# Fitting a minibinder to a CheX-like domain

A binder for this site must cover exposed methionine and phenylalanine side chains while accommodating the glutamates and polar backbone groups around them. Burying greasy surface is generally favorable, but polar groups that lose their water need new partners.

The target is a chemotaxis phosphatase CheX-like domain-containing protein from Desulfobacter: MKKVLMTAITNSISEVMETMFFMPVETGPETILNESGIDLNTALACRLNFTGDICGNIDLISPAPLVAELASNFLGESKDELTWEKRFGTLSEMLNMVSGNALKNVKCTLPFKIGIPGMITGTDLDGCATCTLVETMDSKMAILLSTSMSQ

The starting design is a helical minibinder of 66 residues: SFKEYIEKYKELFDKLYALLKKGAKDRITEEEAYESFFKFAKENNLDEEQYEVLYEFFEEWASFYY

Structure prediction before any mutation:
């Protein structure tokens, strides 16, 4: 189940990035978050909770400059005009689209329900966890999938 | 194809984005989402080009949820 979810998520972020953010990406490789090359002290991160046949979180972690570029593309604004609310709001909306698109395509008995994306910080991130890199031409983001048994 | 028009029609795209974000947060149905778009189009008196590019944006957005 976890591998199926991760494949759906990686296919989804590639589609969302290209179509809504106009930024083609390559997904993979997998790495340890602390070894990703992303500076977790300055990165923006958000988490979406989901429930269903399996429960968990999808985390999207991005360097702040990449979030600004994504927000500029999405909103049609120069980076200098972006507020923090617009930048984080764009990362949050990207995770919402990625998660919704991924999970609707996964066969399940109990339909998935997704929460509202929220900001997370270094204390919420497990730097020893495995993540999948999402690489742009000159930058990268990380996706982390955490799963638990349904209660 | 709507990429070329985001800056040109920024005020309309901003209004539509706000509408879609609210609908996603409220977990509206696919039918309600389409009804929201058609109401938006009528209220803003979209011309042919505006309708085409904003509908394309809307359909891409909706595809991620429905």
């Amino acid at each position: 189940m976890k591998k199926v979810l991760m494949t759906a998520i990686t296919n989804s972020i590639s589609e969302v990035m290209e179509t809504m953010f106009f930024m083609p990406v390559e997904t993979g490789p997998e790495t340890i978050l602390n070894e990703s090359g992303i500076d977790l002290n300055t990165a923006l991160a958000c988490r979406l909770n989901f429930t269903g046949d399996i429960c968990g979180n999808i985390d999207l972690i991005s360097p702040a400059p990449l979030v600004a570029e994504l927000a500029s593309n999405f909103l049609g604004e120069s980076k200098d005009e972006l507020t923090w609310e617009k930048r984080f709001g764009t990362l949050s909306e990207m995770l919402n689209m990625v998660s919704g698109n991924a999970l609707k395509n996964v066969k399940c008995t109990l339909p998935f329900k997704i929460g509202i994306p929220g900001m997370i910080t270094g204390t919420d991130l497990d730097g020893c966890a495995t993540c999948t890199l999402v690489e742009t031409m000159d930058s990268k983001m990380a996706i982390l999938l955490s799963t638990s048994m349904s209660q | 194809s709507f990429k070329e028009y985001i800056e040109k029609y920024k005020e309309l795209f901003d209004k539509l984005y706000a509408l879609l974000k609210k609908g996603a947060k409220d977990r509206i149905t696919e039918e309600e989402a389409y009804e929201s778009f058609f109401k938006f189009a009528k209220e803003n008196n979209l011309d042919e080009e505006q309708y085409e590019v904003l509908y394309e944006f809307f359909e891409e957005w909706a595809s991620f949820y429905y």

All structures and outcomes here come from comparing computed models, and none is measured.

At the start, the binder's helix 1 rests against target Phe22, helix 2 meets target Phe74, Leu75 and Glu77, and helix 4 lays aromatic rings over target Met20 and Met97. Each mutant is made from the current lead, the best design so far, and replaces it only by outperforming it.

## 1. Tyr17Met and Tyr66Phe

With Tyr17Met and Tyr66Phe, predicted binding goes down. Binder Tyr17, in helix 2, lies against target Phe74, Leu75 and Glu93, while the terminal Tyr66 only grazes target Lys104. The mutant cannot be placed reliably. Losing the more engaged ring is the likelier cause, but the changes are not separated.

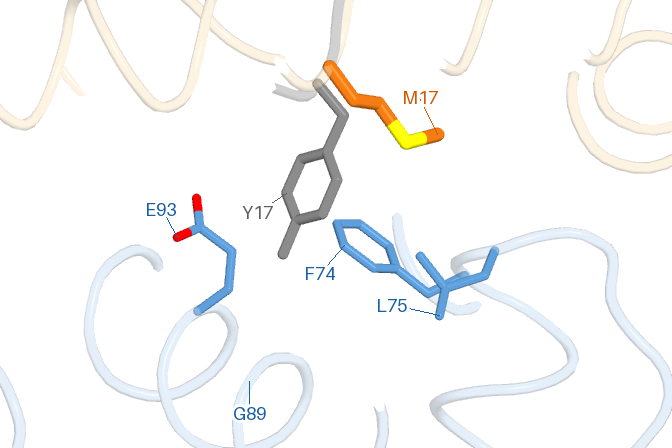
Tyr17Met, with the old side chain gray, the new one orange, and target Phe74, Leu75 and Glu93 blue. Throughout, dashed lines are the polar contacts of just the one model drawn; the text goes by what most predictions agree on, which may be fewer bonds.

## 2. Phe57Asp

Against the current lead, Phe57Asp is predicted to make a poorer binder. Phe57, in the binder's helix 4, sits on target Met20 and Phe74, and no dependable pose emerges with aspartate. A short, charged side chain probably covers this greasy patch badly and is costly to bury.

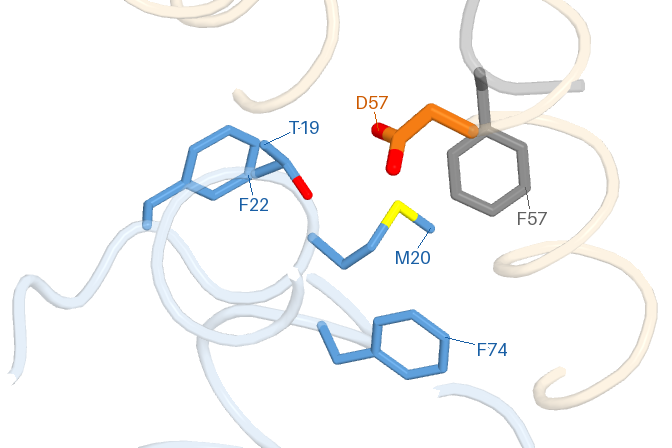
Phe57Asp beside target Met20, Phe22 and Phe74.

## 3. Lys3Leu, Arg27Val and Trp61His

For Lys3Leu, Arg27Val and Trp61His together, the computed result is a loss relative to the current lead. Binder Lys3 in helix 1 touches target Phe22, loop residue Arg27 hydrogen-bonds to the backbone of target Ile114, and Trp61 in helix 4 covers target Met97. Valine's side chain cannot make that bond, and histidine offers less surface than tryptophan. Either could matter, but the mutant's placement is uncertain.

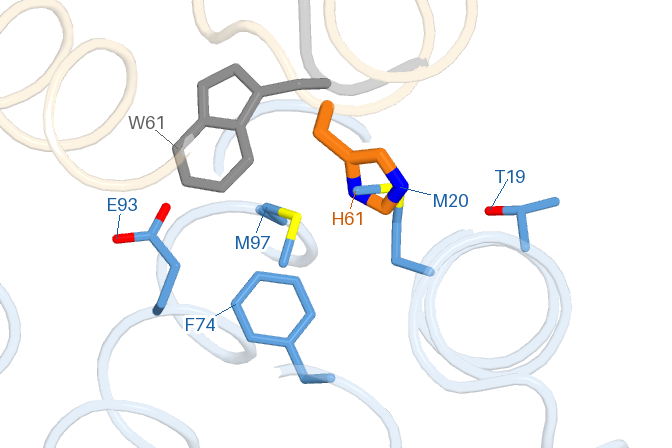
Trp61His, laid onto the earlier pose, near target Met20, Phe74 and Met97.

## 4. Phe57Tyr

With Phe57Tyr, predicted binding goes up, and this mutant becomes the current lead. The new ring stays on target Met20 but no longer packs against target Phe74. Set beside the aspartate result, this suggests that the position accepts a polar group if the aromatic ring remains. The contacts do not explain the gain itself.

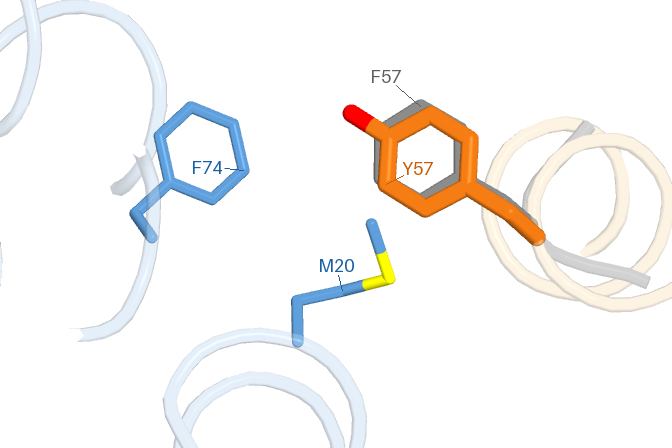
Phe57Tyr with target Met20 and Phe74.

## 5. Asp14Glu

Asp14Glu is predicted to leave the binder weaker than the current lead. Both acids at this helix 2 position sit near target Glu77, so the clash of like charges persists. Elsewhere, binder Lys10 gains a salt bridge to target Glu81, and binder Trp61 trades contact with target Met20 for Glu93. The lost hydrophobic contact may outweigh the new ion pair.

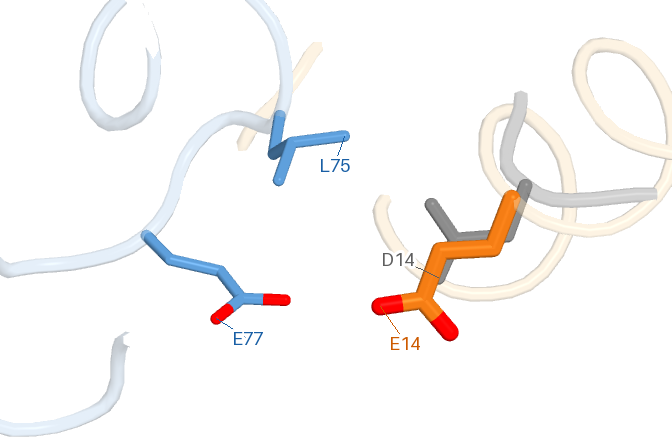
Asp14Glu near target Leu75 and Glu77.

## 6. Phe2Trp, Asp14Ile and Tyr17His

Modelling Phe2Trp, Asp14Ile and Tyr17His gives a loss in binding. The binder settles differently: position 2 in helix 1 moves from target Phe22 to Thr19, Ile14 meets target Phe22 and Asn73, and His17 keeps target Phe74 but exchanges Leu75 and Glu93 for Phe22. Removing the acid near target Glu77 does not rescue this combination.

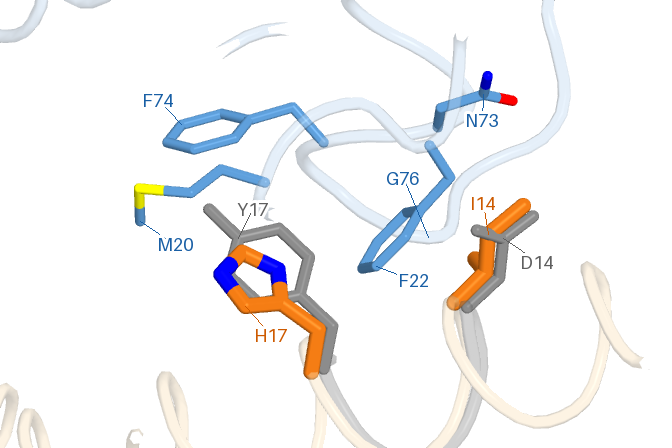
Tyr17His and Asp14Ile near target Phe22, Asn73 and Phe74, with the old binder laid onto the new pose.

## 7. Ile6Thr and Tyr57Lys

With Ile6Thr and Tyr57Lys, predicted binding falls sharply. Binder Ile6 in helix 1 rests on target Phe22, and Tyr57 on target Met20. The mutant has no trustworthy pose, plausibly because both changes offer polar groups to nonpolar partners.

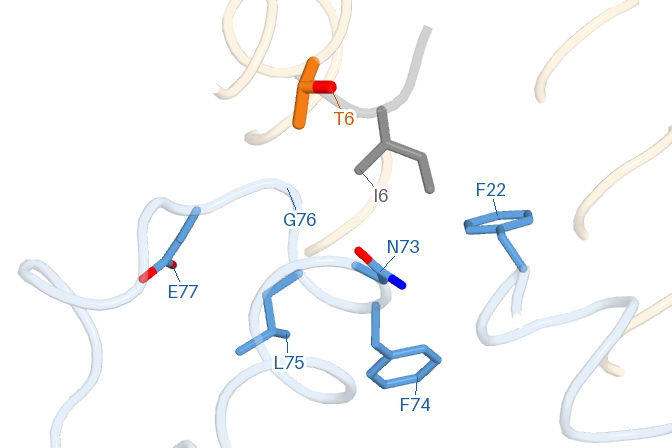
Ile6Thr, laid onto the earlier pose, near target Phe22, Asn73 and Phe74.

## 8. Tyr17Arg and Ser63Thr

Against the current lead, Tyr17Arg with Ser63Thr is predicted to make a better binder, and both changes carry forward. Arg17 keeps the packing against target Phe74 and Leu75, gives up Glu93, and adds a hydrogen bond to the Phe74 backbone. Position 63 in helix 4 retains its backbone bond to target Lys104, while binder Trp61 loses target Met20. Arginine, with its nonpolar stem and hydrogen-donating tip, is the likelier contributor, though it is not tested alone.

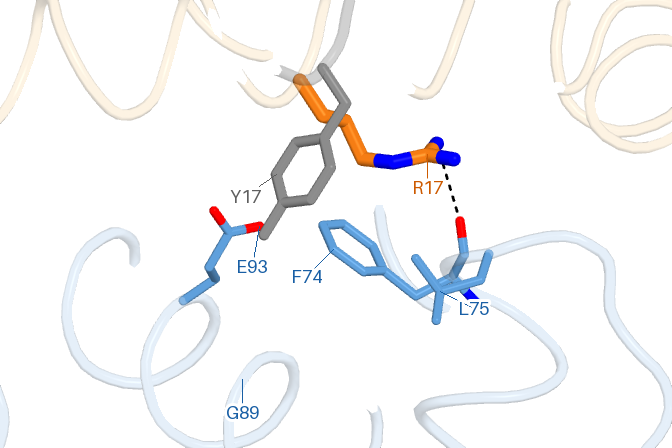
Tyr17Arg beside target Phe74, Leu75 and Glu93.

## 9. Phe2Leu, Lys21Arg and Glu60Lys

For Phe2Leu, Lys21Arg and Glu60Lys, the computed result is a large loss. In the current lead, Phe2 touches target Phe22, Lys21 in helix 2 leans on target Glu93, and Glu60 in helix 4 just brushes target Thr19 and Met20. The mutant's position is unresolved, and no single change can be blamed from this result.

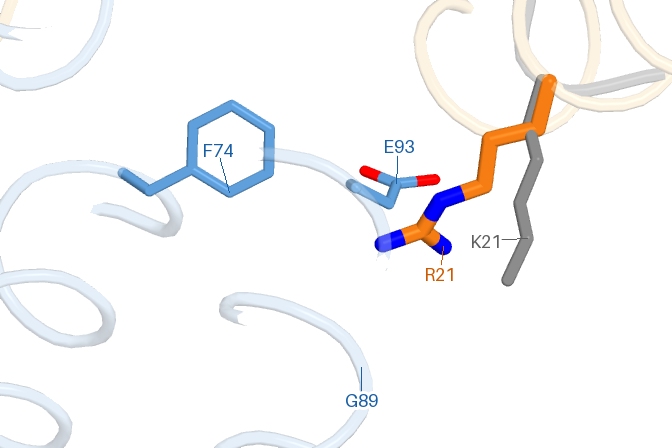
Lys21Arg, laid onto the earlier pose, near target Phe74 and Glu93.

## 10. Glu60Lys and Thr63Ser

With Glu60Lys and Thr63Ser, predicted binding rises, giving a new current lead. Lys60 now lies along target Glu15, Thr19 and Met20 and forms a salt bridge with Glu15. The restored Ser63 keeps the backbone bond to target Lys104, so the charge reversal probably drives the gain. Glu60Lys also appears in mutant 9, which shows that a change from a losing combination can deserve another test.

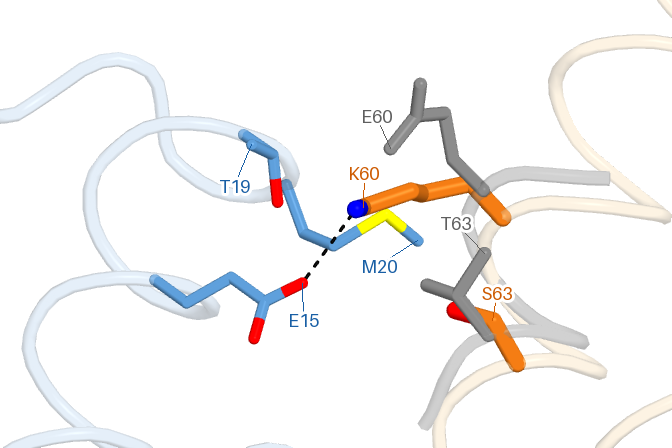
Glu60Lys and Thr63Ser with target Glu15, Thr19 and Met20.

## 11. Arg17Tyr, Ser63Ala and Tyr65Arg

Arg17Tyr, Ser63Ala and Tyr65Arg are predicted to leave a far poorer binder. In the current lead, Arg17 bonds to the backbone of target Phe74 and Leu75, while Tyr65 in helix 4 bonds to target Asn96 and lies over Gly100. No reliable pose remains. Since binder Ser63 bonds through its backbone, which alanine retains, the other two changes are stronger suspects.

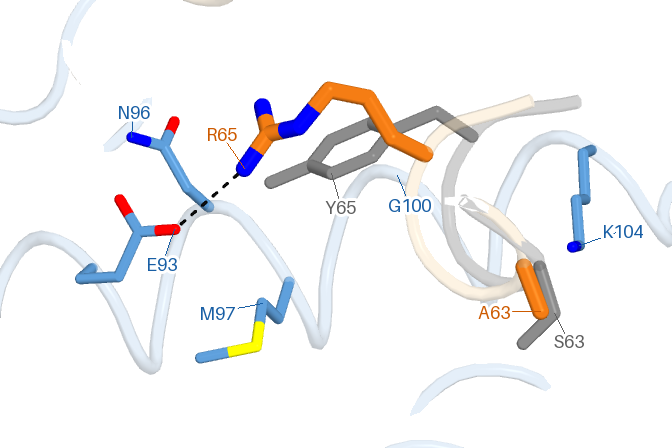
Tyr65Arg and Ser63Ala near target Asn96, Gly100 and Lys104.

## 12. Lys60Glu and Tyr65Arg

Modelling Lys60Glu with Tyr65Arg gives a large loss relative to the current lead. At binder position 60, attraction to target Glu15 becomes a meeting of like charges. The pose shifts, and Arg65 bonds to the backbone of target Phe74, abandoning the tyrosine's place on target Asn96 and Gly100. Both changes may contribute.

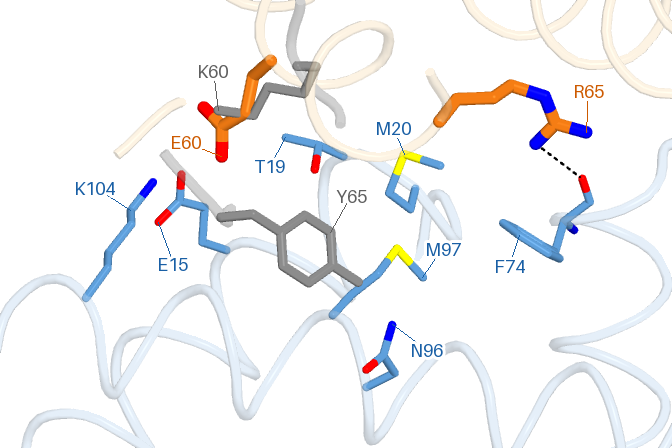
Lys60Glu and Tyr65Arg with target Glu15, Phe74 and Asn96.

## 13. Phe2Lys and Arg17Met

With Phe2Lys and Arg17Met, predicted binding drops steeply, and the binder cannot be positioned with confidence. Lysine puts a charge where a ring met target Phe22. Methionine is long and flexible like arginine, but its side chain cannot donate hydrogen bonds to the backbone of target Phe74 and Leu75.

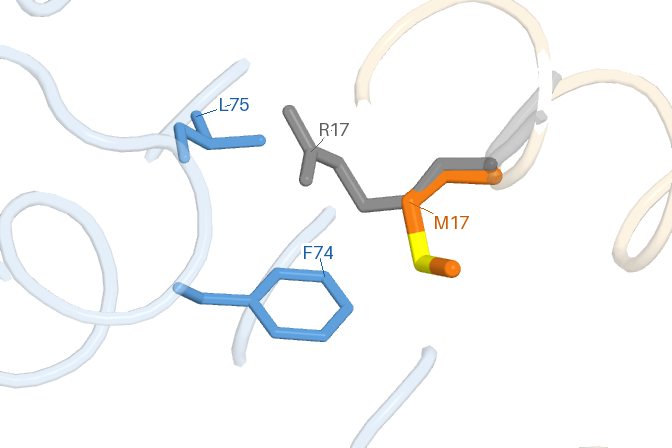
Arg17Met, laid onto the earlier pose, beside target Phe74 and Leu75.

## 14. Arg17Met, Lys60Glu and Tyr65Arg

Against the current lead, Arg17Met, Lys60Glu and Tyr65Arg are predicted to make a much weaker binder. In an altered pose, Met17 lands on target Phe22, Arg65 on target Met20, and Glu60 near target Glu15. The hydrogen bonds and salt bridge these positions supplied are gone, and the new packing apparently cannot compensate.

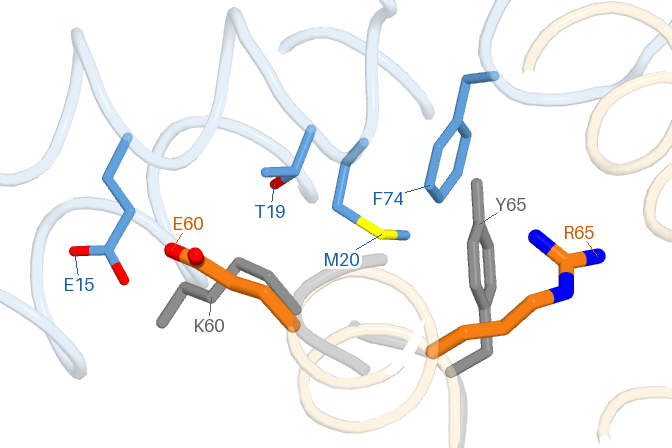
Tyr65Arg and Lys60Glu near target Glu15 and Met20, with the old binder laid onto the new pose.

## 15. Lys21Arg

For Lys21Arg alone, the computed result is a large loss, with no dependable pose. Binder Lys21 only skims target Glu93 in the current lead, so the contacts do not explain the damage. Keeping the charge does not make a change safe, and this one may also have hurt mutant 9.

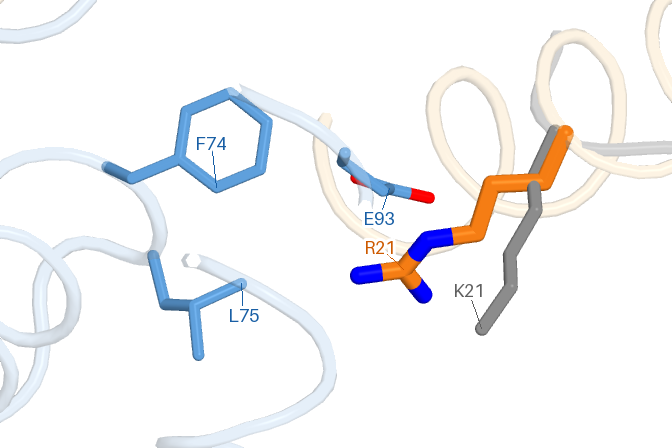
Lys21Arg, laid onto the earlier pose, near target Phe74, Leu75 and Glu93.

## 16. Ser1Asn, Tyr5Ala and Glu7Lys

With Ser1Asn, Tyr5Ala and Glu7Lys, predicted binding goes up, and all three join the current lead. At the binder's N terminus, Asn1 settles against target Phe22, which serine scarcely reached. In helix 1, position 5 still has no steady contact and position 7 still only grazes target Gly76. Binder Tyr65 also gains packing against target Met97. The added contacts may help, but credit cannot be assigned to one change.

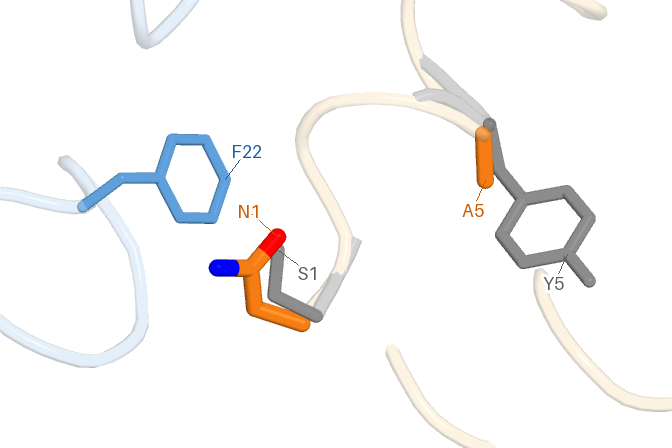
Ser1Asn and Tyr5Ala with target Phe22.

## 17. Phe2Leu, Lys7Ala and Lys21Arg

Phe2Leu, Lys7Ala and Lys21Arg are predicted to leave a far poorer binder. The pose rearranges: position 2 leaves target Phe22 for Glu18, position 7 loses its faint touch on target Gly76, and position 21 moves from target Glu93 to Phe22 and Gly76. Given mutant 15, Lys21Arg could be enough to cause the loss.

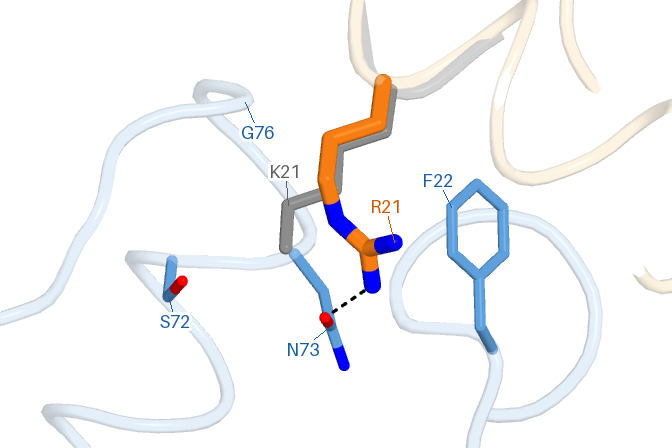
Lys21Arg near target Phe22 and Gly76, with the old binder laid onto the new pose.

## 18. Arg17Met

Modelling Arg17Met alone gives a large loss in binding, and no reliable placement. This isolates a change shared by mutants 13 and 14. Nonpolar length seems insufficient at binder position 17, where arginine both packs against target Phe74 and Leu75 and bonds to their backbone.

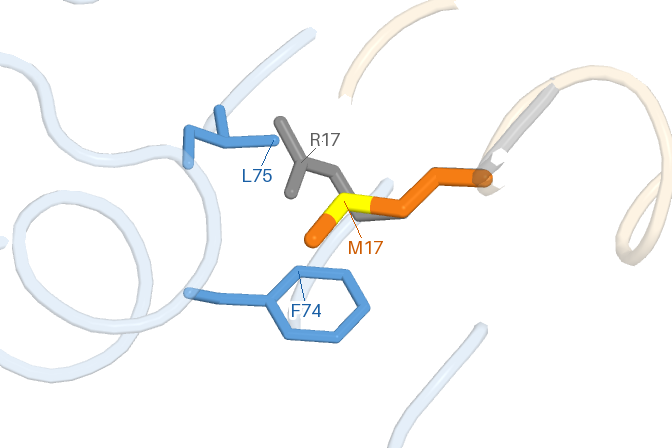
Arg17Met, laid onto the earlier pose, with target Phe74 and Leu75.

## What this target wants from a binder

The best design overall is mutant 16: NFKEAIKKYKELFDKLRALLKKGAKDRITEEEAYESFFKFAKENNLDEEQYEVLYEYFEKWASFYY

It carries Ser1Asn, Tyr5Ala, Glu7Lys, Tyr17Arg, Phe57Tyr and Glu60Lys. Its interface is modelled with confidence, and it is predicted to bind far better than the start.

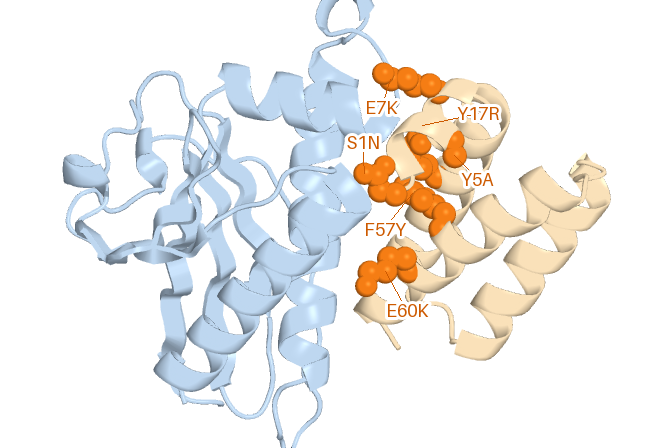
The final complex, with the target pale blue, the binder pale orange, and side chains that differ from the start as orange spheres.

The predictions favor rings over the target's methionines: binder Tyr57 on target Met20, and binder Tyr65 on target Met97 with a hydrogen bond to Asn96. Binder Phe64 spans both methionines but is never varied. Binder Phe2 and Ile6 cover target Phe22, and binder Arg27 holds the backbone of target Ile114 and Gly115, though these three, like Tyr65, are only changed in combinations.

Around this core, the predictions favor long, positive side chains that both pack and bond: binder Arg17 at the backbone of target Phe74 and Leu75, and binder Lys60 at target Glu15. On the binder, they argue directly against Glu14, Met17, Arg21 and Asp57, and, from combined changes only, against Lys57, Glu60 and Arg65.